Mutations in a minibinder against an XRE family transcriptional regulator

A phenylalanine on a short strand near the target's N-terminus marks the binding site, which extends across a helix to a loop bearing two more phenylalanines. The target is an XRE family transcriptional regulator from Enterobacterales, possibly a single domain of it, and the binder has 76 residues. Every structure and effect on binding described here is computed, not measured.

Target sequence: MERSKEYDFEVGSDNVFSDLNLPNSESLKLKADLAIQIITTIKKMGLNQAEAGKRMHLPQARVSALYNGKFFNMSEKKLMDCLNRLGYDIEIVVKPSHEFLGRRTLFIPAHS

Starting design: HISEEERKLIEKIGKEIAKEEGVEVRFKLEDRGNFIKIELSEKMGYILERPFTEEDVREFLKSAVKDFKELIEKQQ

The predicted pose of the binder on its target:
């Protein structure tokens, strides 16, 4: 199975704007995974934007933003709340890390 | 994985728009199956769903770079 690739490119100086706030970087990674699961789920359920908004208790502008992949303006808490309303239980498992800075990863079991 | 076509298209348009807006930014692309995750200088993140056209990418990145420009202006 072919694994995922990362690819970077820059405009301007090759510096520093990344990583000024390391916890924010891990938050963006988790938020992306949460957003993907939300979008995947509402599409599997066949919900239009109005129905999705009603189900998730979100204003339509926020639902439209999610459909367009814009997740950074939503907190992790809000994204998790959306998943709860879509019928997911969320378990948080804290394990020791082998890295200097721990990571946050979303796991979606095949049969939950 | 991100195809050569996808990579070249996103890089071309991302560079064009960032230059037009006059911002310094690093784009990080990561394959997420049906989505490509796109981060702007690790401050903002977006997901772009496949399939997409060149126009889809242009509209998407235009919005993302404008949001980014607004964000960095407010951090001053």
């Amino acid at each position: 199975m072919e694994r995922s690739k990362e690819y970077d490119f820059e405009v301007g100086s090759d510096n520093v704007f990344s990583d000024l706030n390391l916890p924010n970087s891990e938050s963006l990674k988790l938020k992306a995974d949460l957003a993907i699961q939300i979008i995947t789920t509402i599409k599997k359920m066949g919900l239009n934007q109005a129905e999705a908004g009603k189900r998730m208790h979100l204003p339509q502008a926020r639902v439209s933003a999610l459909y367009n992949g814009k997740f950074f303006n939503m907190s992790e808490k809000k994204l998790m709340d959306c998943l709860n309303r879509l019928g997911y239980d969320i378990e948080i498992v804290v394990k020791p890390s082998h890295e200097f800075l721990g990571r946050r990863t979303l796991f979606i079991p095949a049969h939950s | 994985h991100i195809s050569e076509e996808e990579r070249k298209l996103i890089e071309k348009i991302g560079k064009e728009i960032a230059k037009e807006e006059g911002v310094e930014v690093r784009f990080k692309l990561e394959d997420r199956g049906n989505f490509i995750k796109i981060e702007l200088s690790e401050k903002m993140g977006y997901i772009l769903e496949r399939p997409f056209t060149e126009e889809d990418v242009r509209e998407f990145l235009k919005s993302a770079v404008k949001d980014f420009k607004e964000l960095i202006e407010k951090q001053q």

The binder's first strand pairs with target Tyr7, Phe9 and Val11, its second lies against the helix around target Ile36, and its third meets the target loop from Gly69 to Phe72. Each round mutates the working design, the best binder so far.

Round 1. M44V is predicted to strengthen binding and is kept. Methionine and valine both rest against target Phe72 from this loop position, so a compact hydrophobic side chain appears sufficient. Elsewhere, binder Lys37 gains contact with target Phe71, which may help, although binder Arg32 nears the like charge of target Lys29.

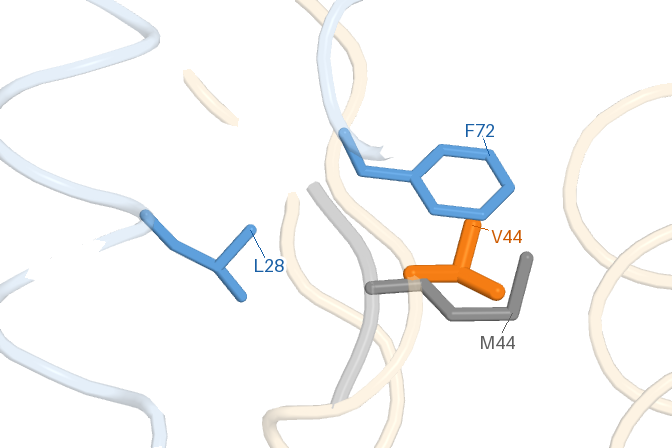
M44V beside target Leu28 and Phe72, with the old side chain gray, the new one orange and target residues blue. These views use one predicted model apiece and draw its polar contacts as dashes; the text goes by what most predictions agree on, which may be fewer bonds.

Round 2. K28S with I47P is strongly disfavored by the calculation and is dropped. First-strand Lys28 normally forms a salt bridge with target Glu6, while third-strand Ile47 sits against target Ala35, Ile36 and Phe71 and shares a backbone hydrogen bond with Gly69. The variant cannot be placed reliably. Proline lacks an amide hydrogen and suits strands poorly, making it the likelier cause, though neither mutation is tested alone.

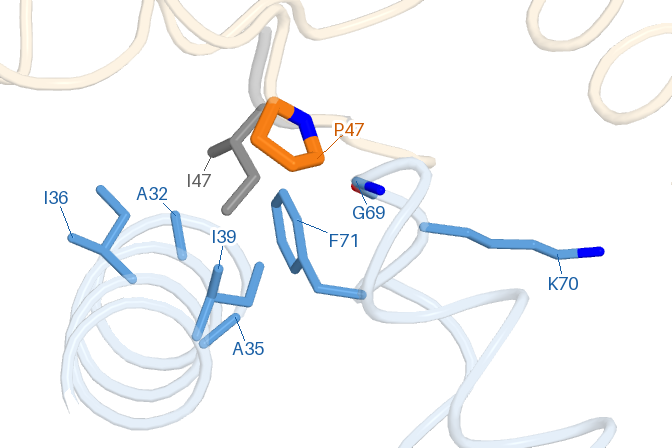
I47P, laid onto the earlier design's pose, with target Ala35, Ile36, Gly69 and Phe71.

Round 3. With I2Y and D67Y, predicted binding is greatly reduced, and both are discarded. Binder Ile2 only grazes target Lys5, whereas Asp67, on the second helix, pairs with target Lys70 and touches Phe72. Tyrosine cannot preserve that salt bridge, but with no dependable model of the complex this explanation is tentative.

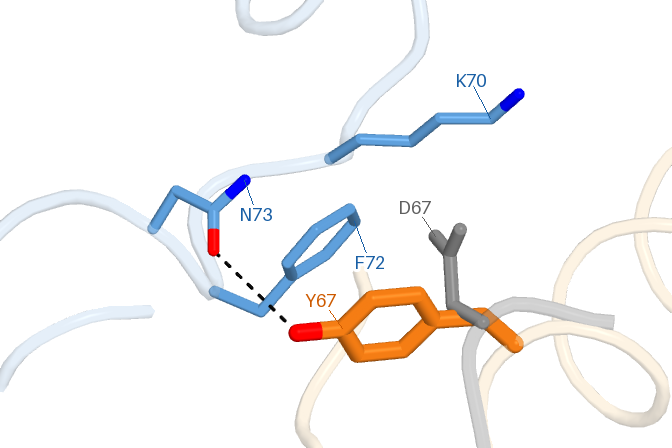
D67Y with target Lys70, Phe72 and Asn73.

Round 4. E39M and E42D together improve predicted binding and enter the working design. On the second strand, Glu39 touches target Leu28, and methionine reaches Phe71 as well, plausibly a better match for these nonpolar neighbors. Loop residue Asp42 settles against target Ser25, which glutamate only brushes. Binder Lys37 also gains a salt bridge to target Asp33, while binder Lys28 loses its own to Glu6.

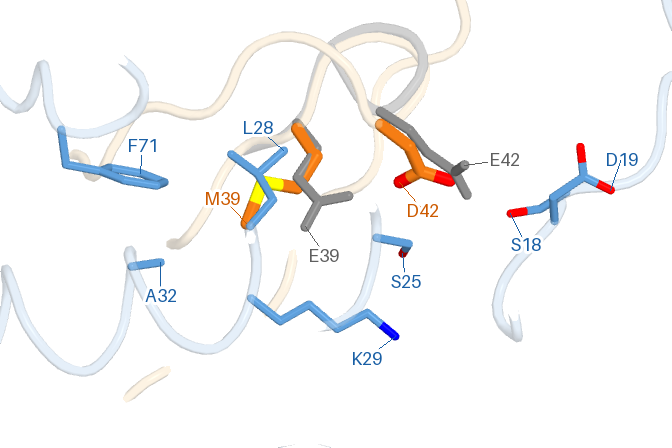
E39M and E42D with target Ser25, Leu28, Lys29 and Phe71.

Round 5. R26E with I47V is predicted to weaken binding severely and is not kept. Arg26, on the first strand, forms salt bridges with target Asp8 and Glu10, and glutamate would be expected to repel both. That seems more disruptive than trimming binder Ile47 beside target Ile36, but the variant yields no trustworthy arrangement to inspect.

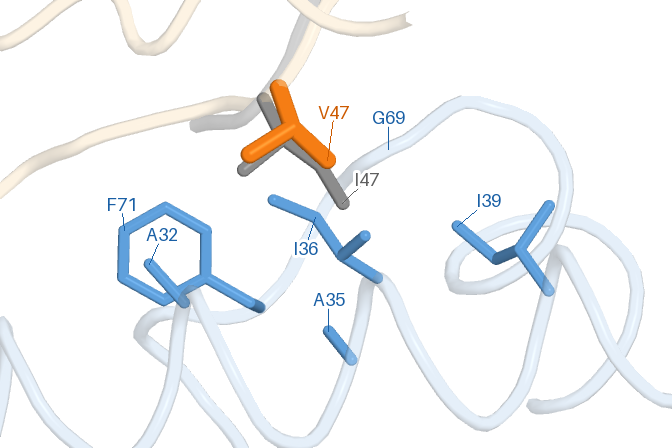
I47V with target Ala35, Ile36, Gly69 and Phe71.

Round 6. K28R and D42E leave predicted binding essentially unchanged, so the working design stands. Arg28 turns lysine's contact with target Asp8 into a salt bridge but approaches the positive target Lys29. Glu42 adds a hydrogen bond to the existing contact with target Ser25. Restoring this glutamate at no evident cost hints that Met39 matters more in round 4.

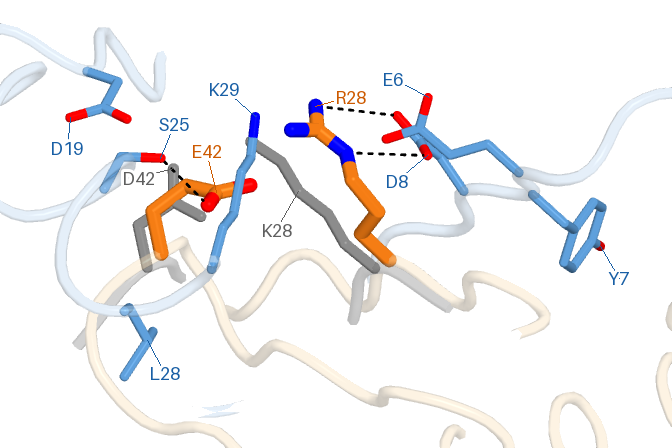
K28R and D42E with target Asp8, Ser25 and Lys29.

Round 7. V25W is disfavored by the calculation, and valine stays. Binder Val25 shares a backbone hydrogen bond with target Val11; tryptophan loses it and only skims target Asp8 and Phe9. The binder's first helix also loses interactions with target Tyr7 and Val11. The bulky ring probably disturbs the strand pairing.

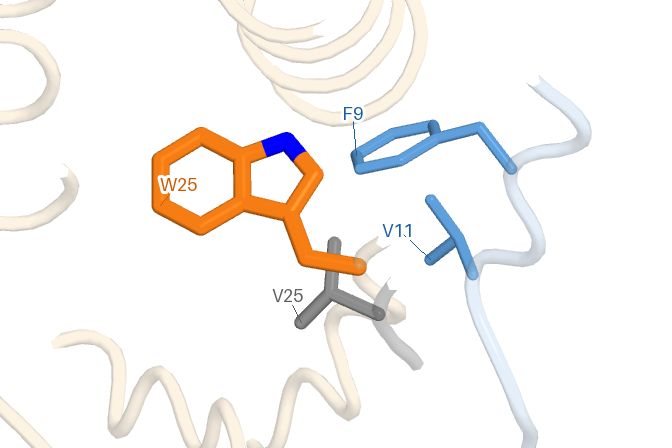
V25W with target Phe9 and Val11.

Round 8. R26Q with F35W reduces predicted binding and is set aside. Gln26 gives up arginine's salt bridges to target Asp8 and Glu10, while second-strand Trp35 covers target Ile36 and Ile39 as phenylalanine does. The binder shifts, and its first helix loses contacts with target Tyr7 and Phe9. Lost charge, added bulk or both could be responsible.

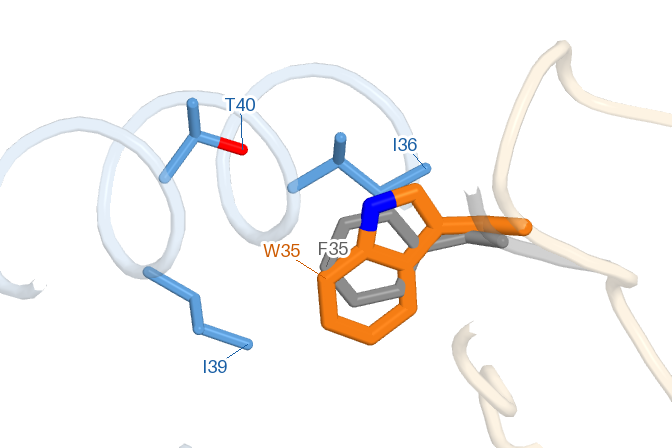
F35W with target Ile36, Ile39 and Thr40.

Round 9. K37L with I47V is favored by the calculation, and both are carried forward. On the second strand, Leu37 trades lysine's salt bridge with target Asp33 and contact with Ile36 for packing against Lys29 and Phe71, still touching Ala32. A nonpolar side chain may suit this patch better. Val47 retains the backbone bond to target Gly69 and the contacts with Ile36 and Phe71, and its acceptance here points to R26E as the problem in round 5.

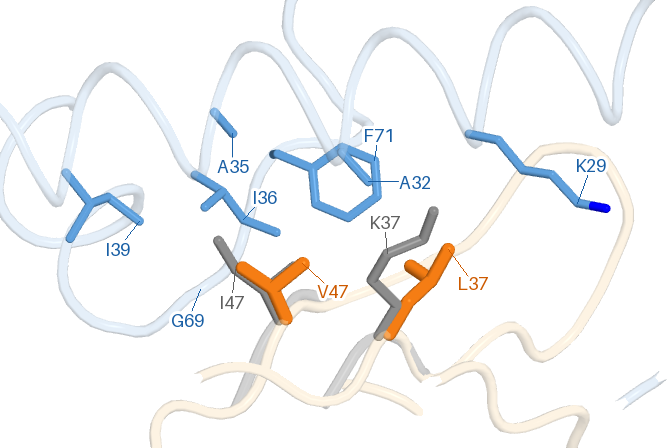
K37L and I47V with target Lys29, Ala32, Ile36, Gly69 and Phe71.

Round 10. R32L and L40F are predicted to weaken binding, and neither is retained. On the first strand, Leu32 still meets target Ile36 but cannot replace arginine's salt bridge to Asp33. Loop residue Leu40 lies at the fringe of target Val16 and Phe17, and phenylalanine finds no lasting partner. The binder shifts, possibly because the charge pair helps to position it.

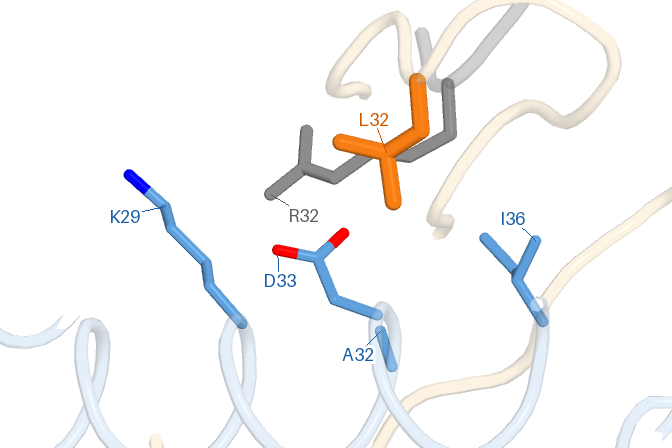
R32L with target Asp33 and Ile36.

Round 11. K28R with K43M makes no appreciable difference to predicted binding and is not adopted. Arg28 keeps lysine's contact with target Asp8 but not with Phe17. At loop position 43, either side chain only brushes target Asn24, Leu28 and Phe72, apparently leaving little to gain.

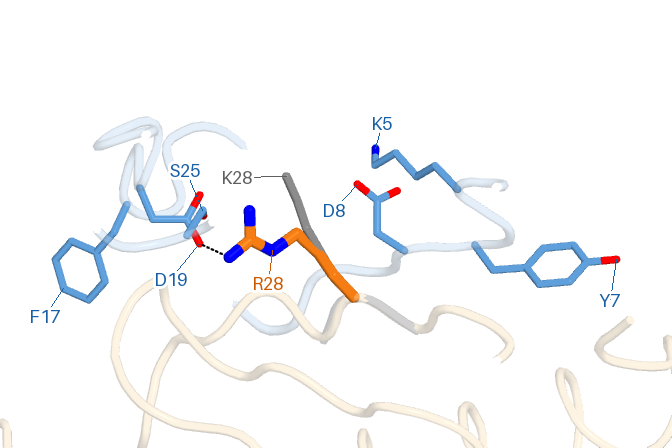
K28R with target Asp8 and Phe17.

Round 12. After R26N and D31N, predicted binding is about the same, and the working design is retained. Arg26 here lies against target Glu10, Val16 and Phe17 without salt bridges, and Asp31, on the same strand, scarcely reaches target Glu6. Neither asparagine holds a contact, and the binder shifts. Arg26 thus seems dispensable in this background, which cautions against blaming round 8 on its loss alone.

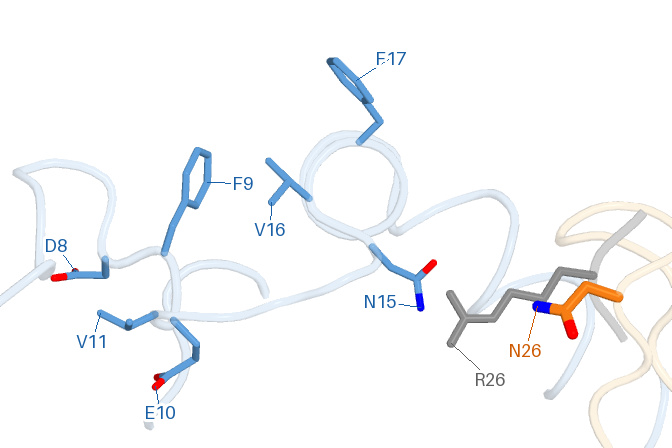
R26N with target Asp8, Glu10, Val16 and Phe17.

Round 13. H1S is neutral in the calculation and is left out. The binder's N-terminal histidine hardly touches target Glu6 and serine makes no persistent contact, consistent with a peripheral position.

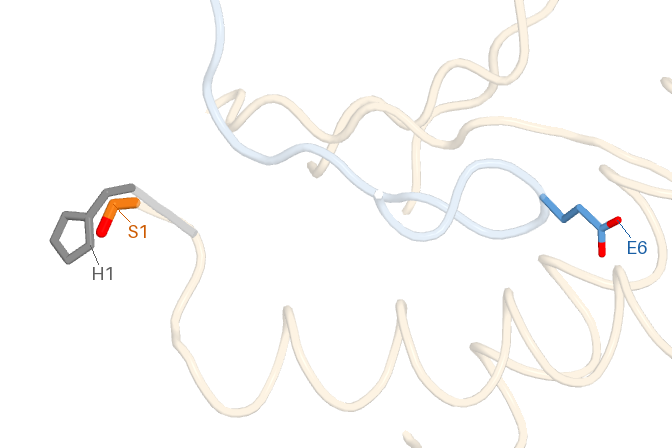
H1S with target Glu6.

Round 14. D56K with F60L is predicted to strengthen binding, and both join the working design. On the second helix, Asp56 has no stable partner, whereas the longer lysine donates a hydrogen bond to target Asn68. Position 60 stays at the edge of Asn68 with either side chain. Binder Lys15 also regains target Phe9, and binder Lys28 its salt bridge to Glu6. The new hydrogen bond is a plausible cause, but its effect is not isolated.

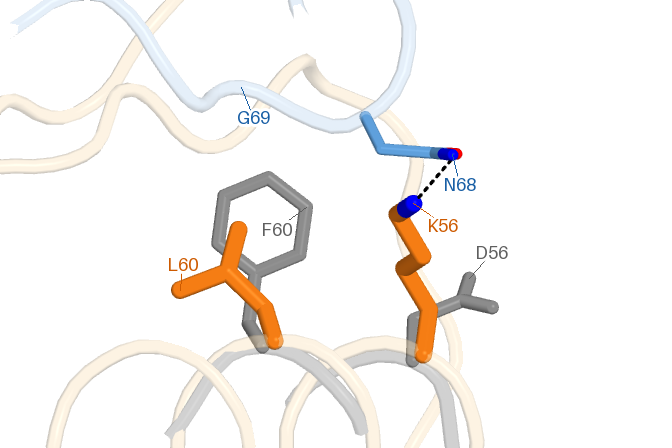
D56K and F60L with target Asn68 and Gly69.

Round 15. E24G and K28N leave predicted binding effectively unchanged and are not kept. Loop residue Gly24 loses glutamate's contact with target Gly12, and Asn28 loses lysine's salt bridge to target Glu6 and packing against Asp8. These interactions appear to contribute little, which supports proline as the main liability in round 2.

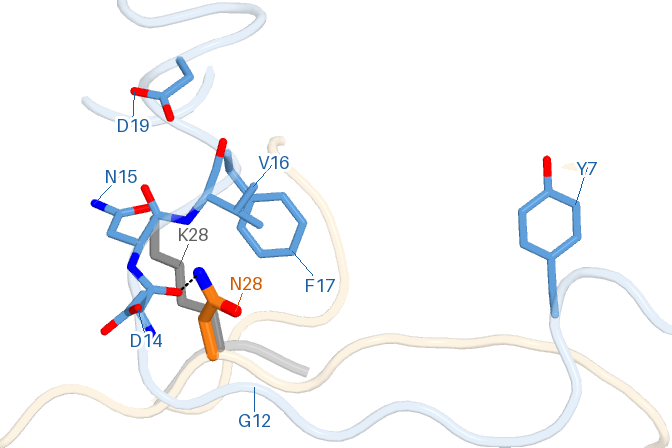
K28N with target Tyr7, Asn15 and Phe17.

Round 16. F35L with G45P sharply reduces predicted binding and is rejected. Leu35 keeps phenylalanine's contact with target Ile36 but no longer reaches Ile39. Third-strand Pro45 presses against target Phe71 and Phe72, which glycine only approaches, while binder Leu37 loses Phe71 and binder Asp42 loses a hydrogen bond to target Asn24. Poorer coverage of the helix, a strained strand or both may outweigh the added contacts.

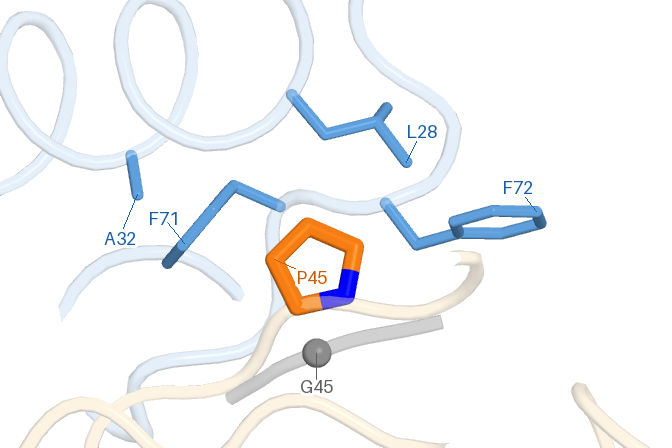
G45P with target Leu28, Ala32, Phe71 and Phe72.

The best design overall is that of round 14, carrying K37L, E39M, E42D, M44V, I47V, D56K and F60L. Its predicted binding is greatly improved over the start, and its interface is modelled with confidence.

Final design: HISEEERKLIEKIGKEIAKEEGVEVRFKLEDRGNFILIMLSDKVGYVLERPFTEEKVRELLKSAVKDFKELIEKQQ

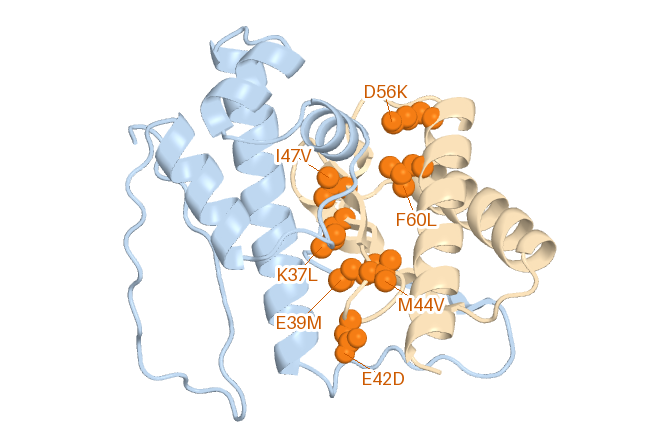
The final complex, with the target pale blue, the binder pale orange and side chains that differ from the start as orange spheres.

The predictions favor a binder that pairs backbone to backbone with the target, through Val25, Phe27 and Leu29 to target Val11, Phe9 and Tyr7, and through Val47 to target Gly69. They also favor nonpolar coverage of the target's helix and aromatic loop: binder Phe35 over Ile36 and Ile39, Leu37 and Val47 against Phe71, Met39 on Leu28, and a compact Val44 on Phe72.

Around these, the preferred design places complementary polar groups, with binder Arg32, Lys56 and Asp67 facing target Asp33, Asn68 and Lys70, although each is tested only alongside another mutation. Binder positions 1, 24, 28, 31 and 43 appear tolerant, and position 26 can accept asparagine. The calculations disfavor tryptophan at 25 and, on the evidence of paired mutations, argue against proline in the third strand, a negative charge at 26 opposite target Asp8 and Glu10, and replacing Phe35 with either leucine or tryptophan.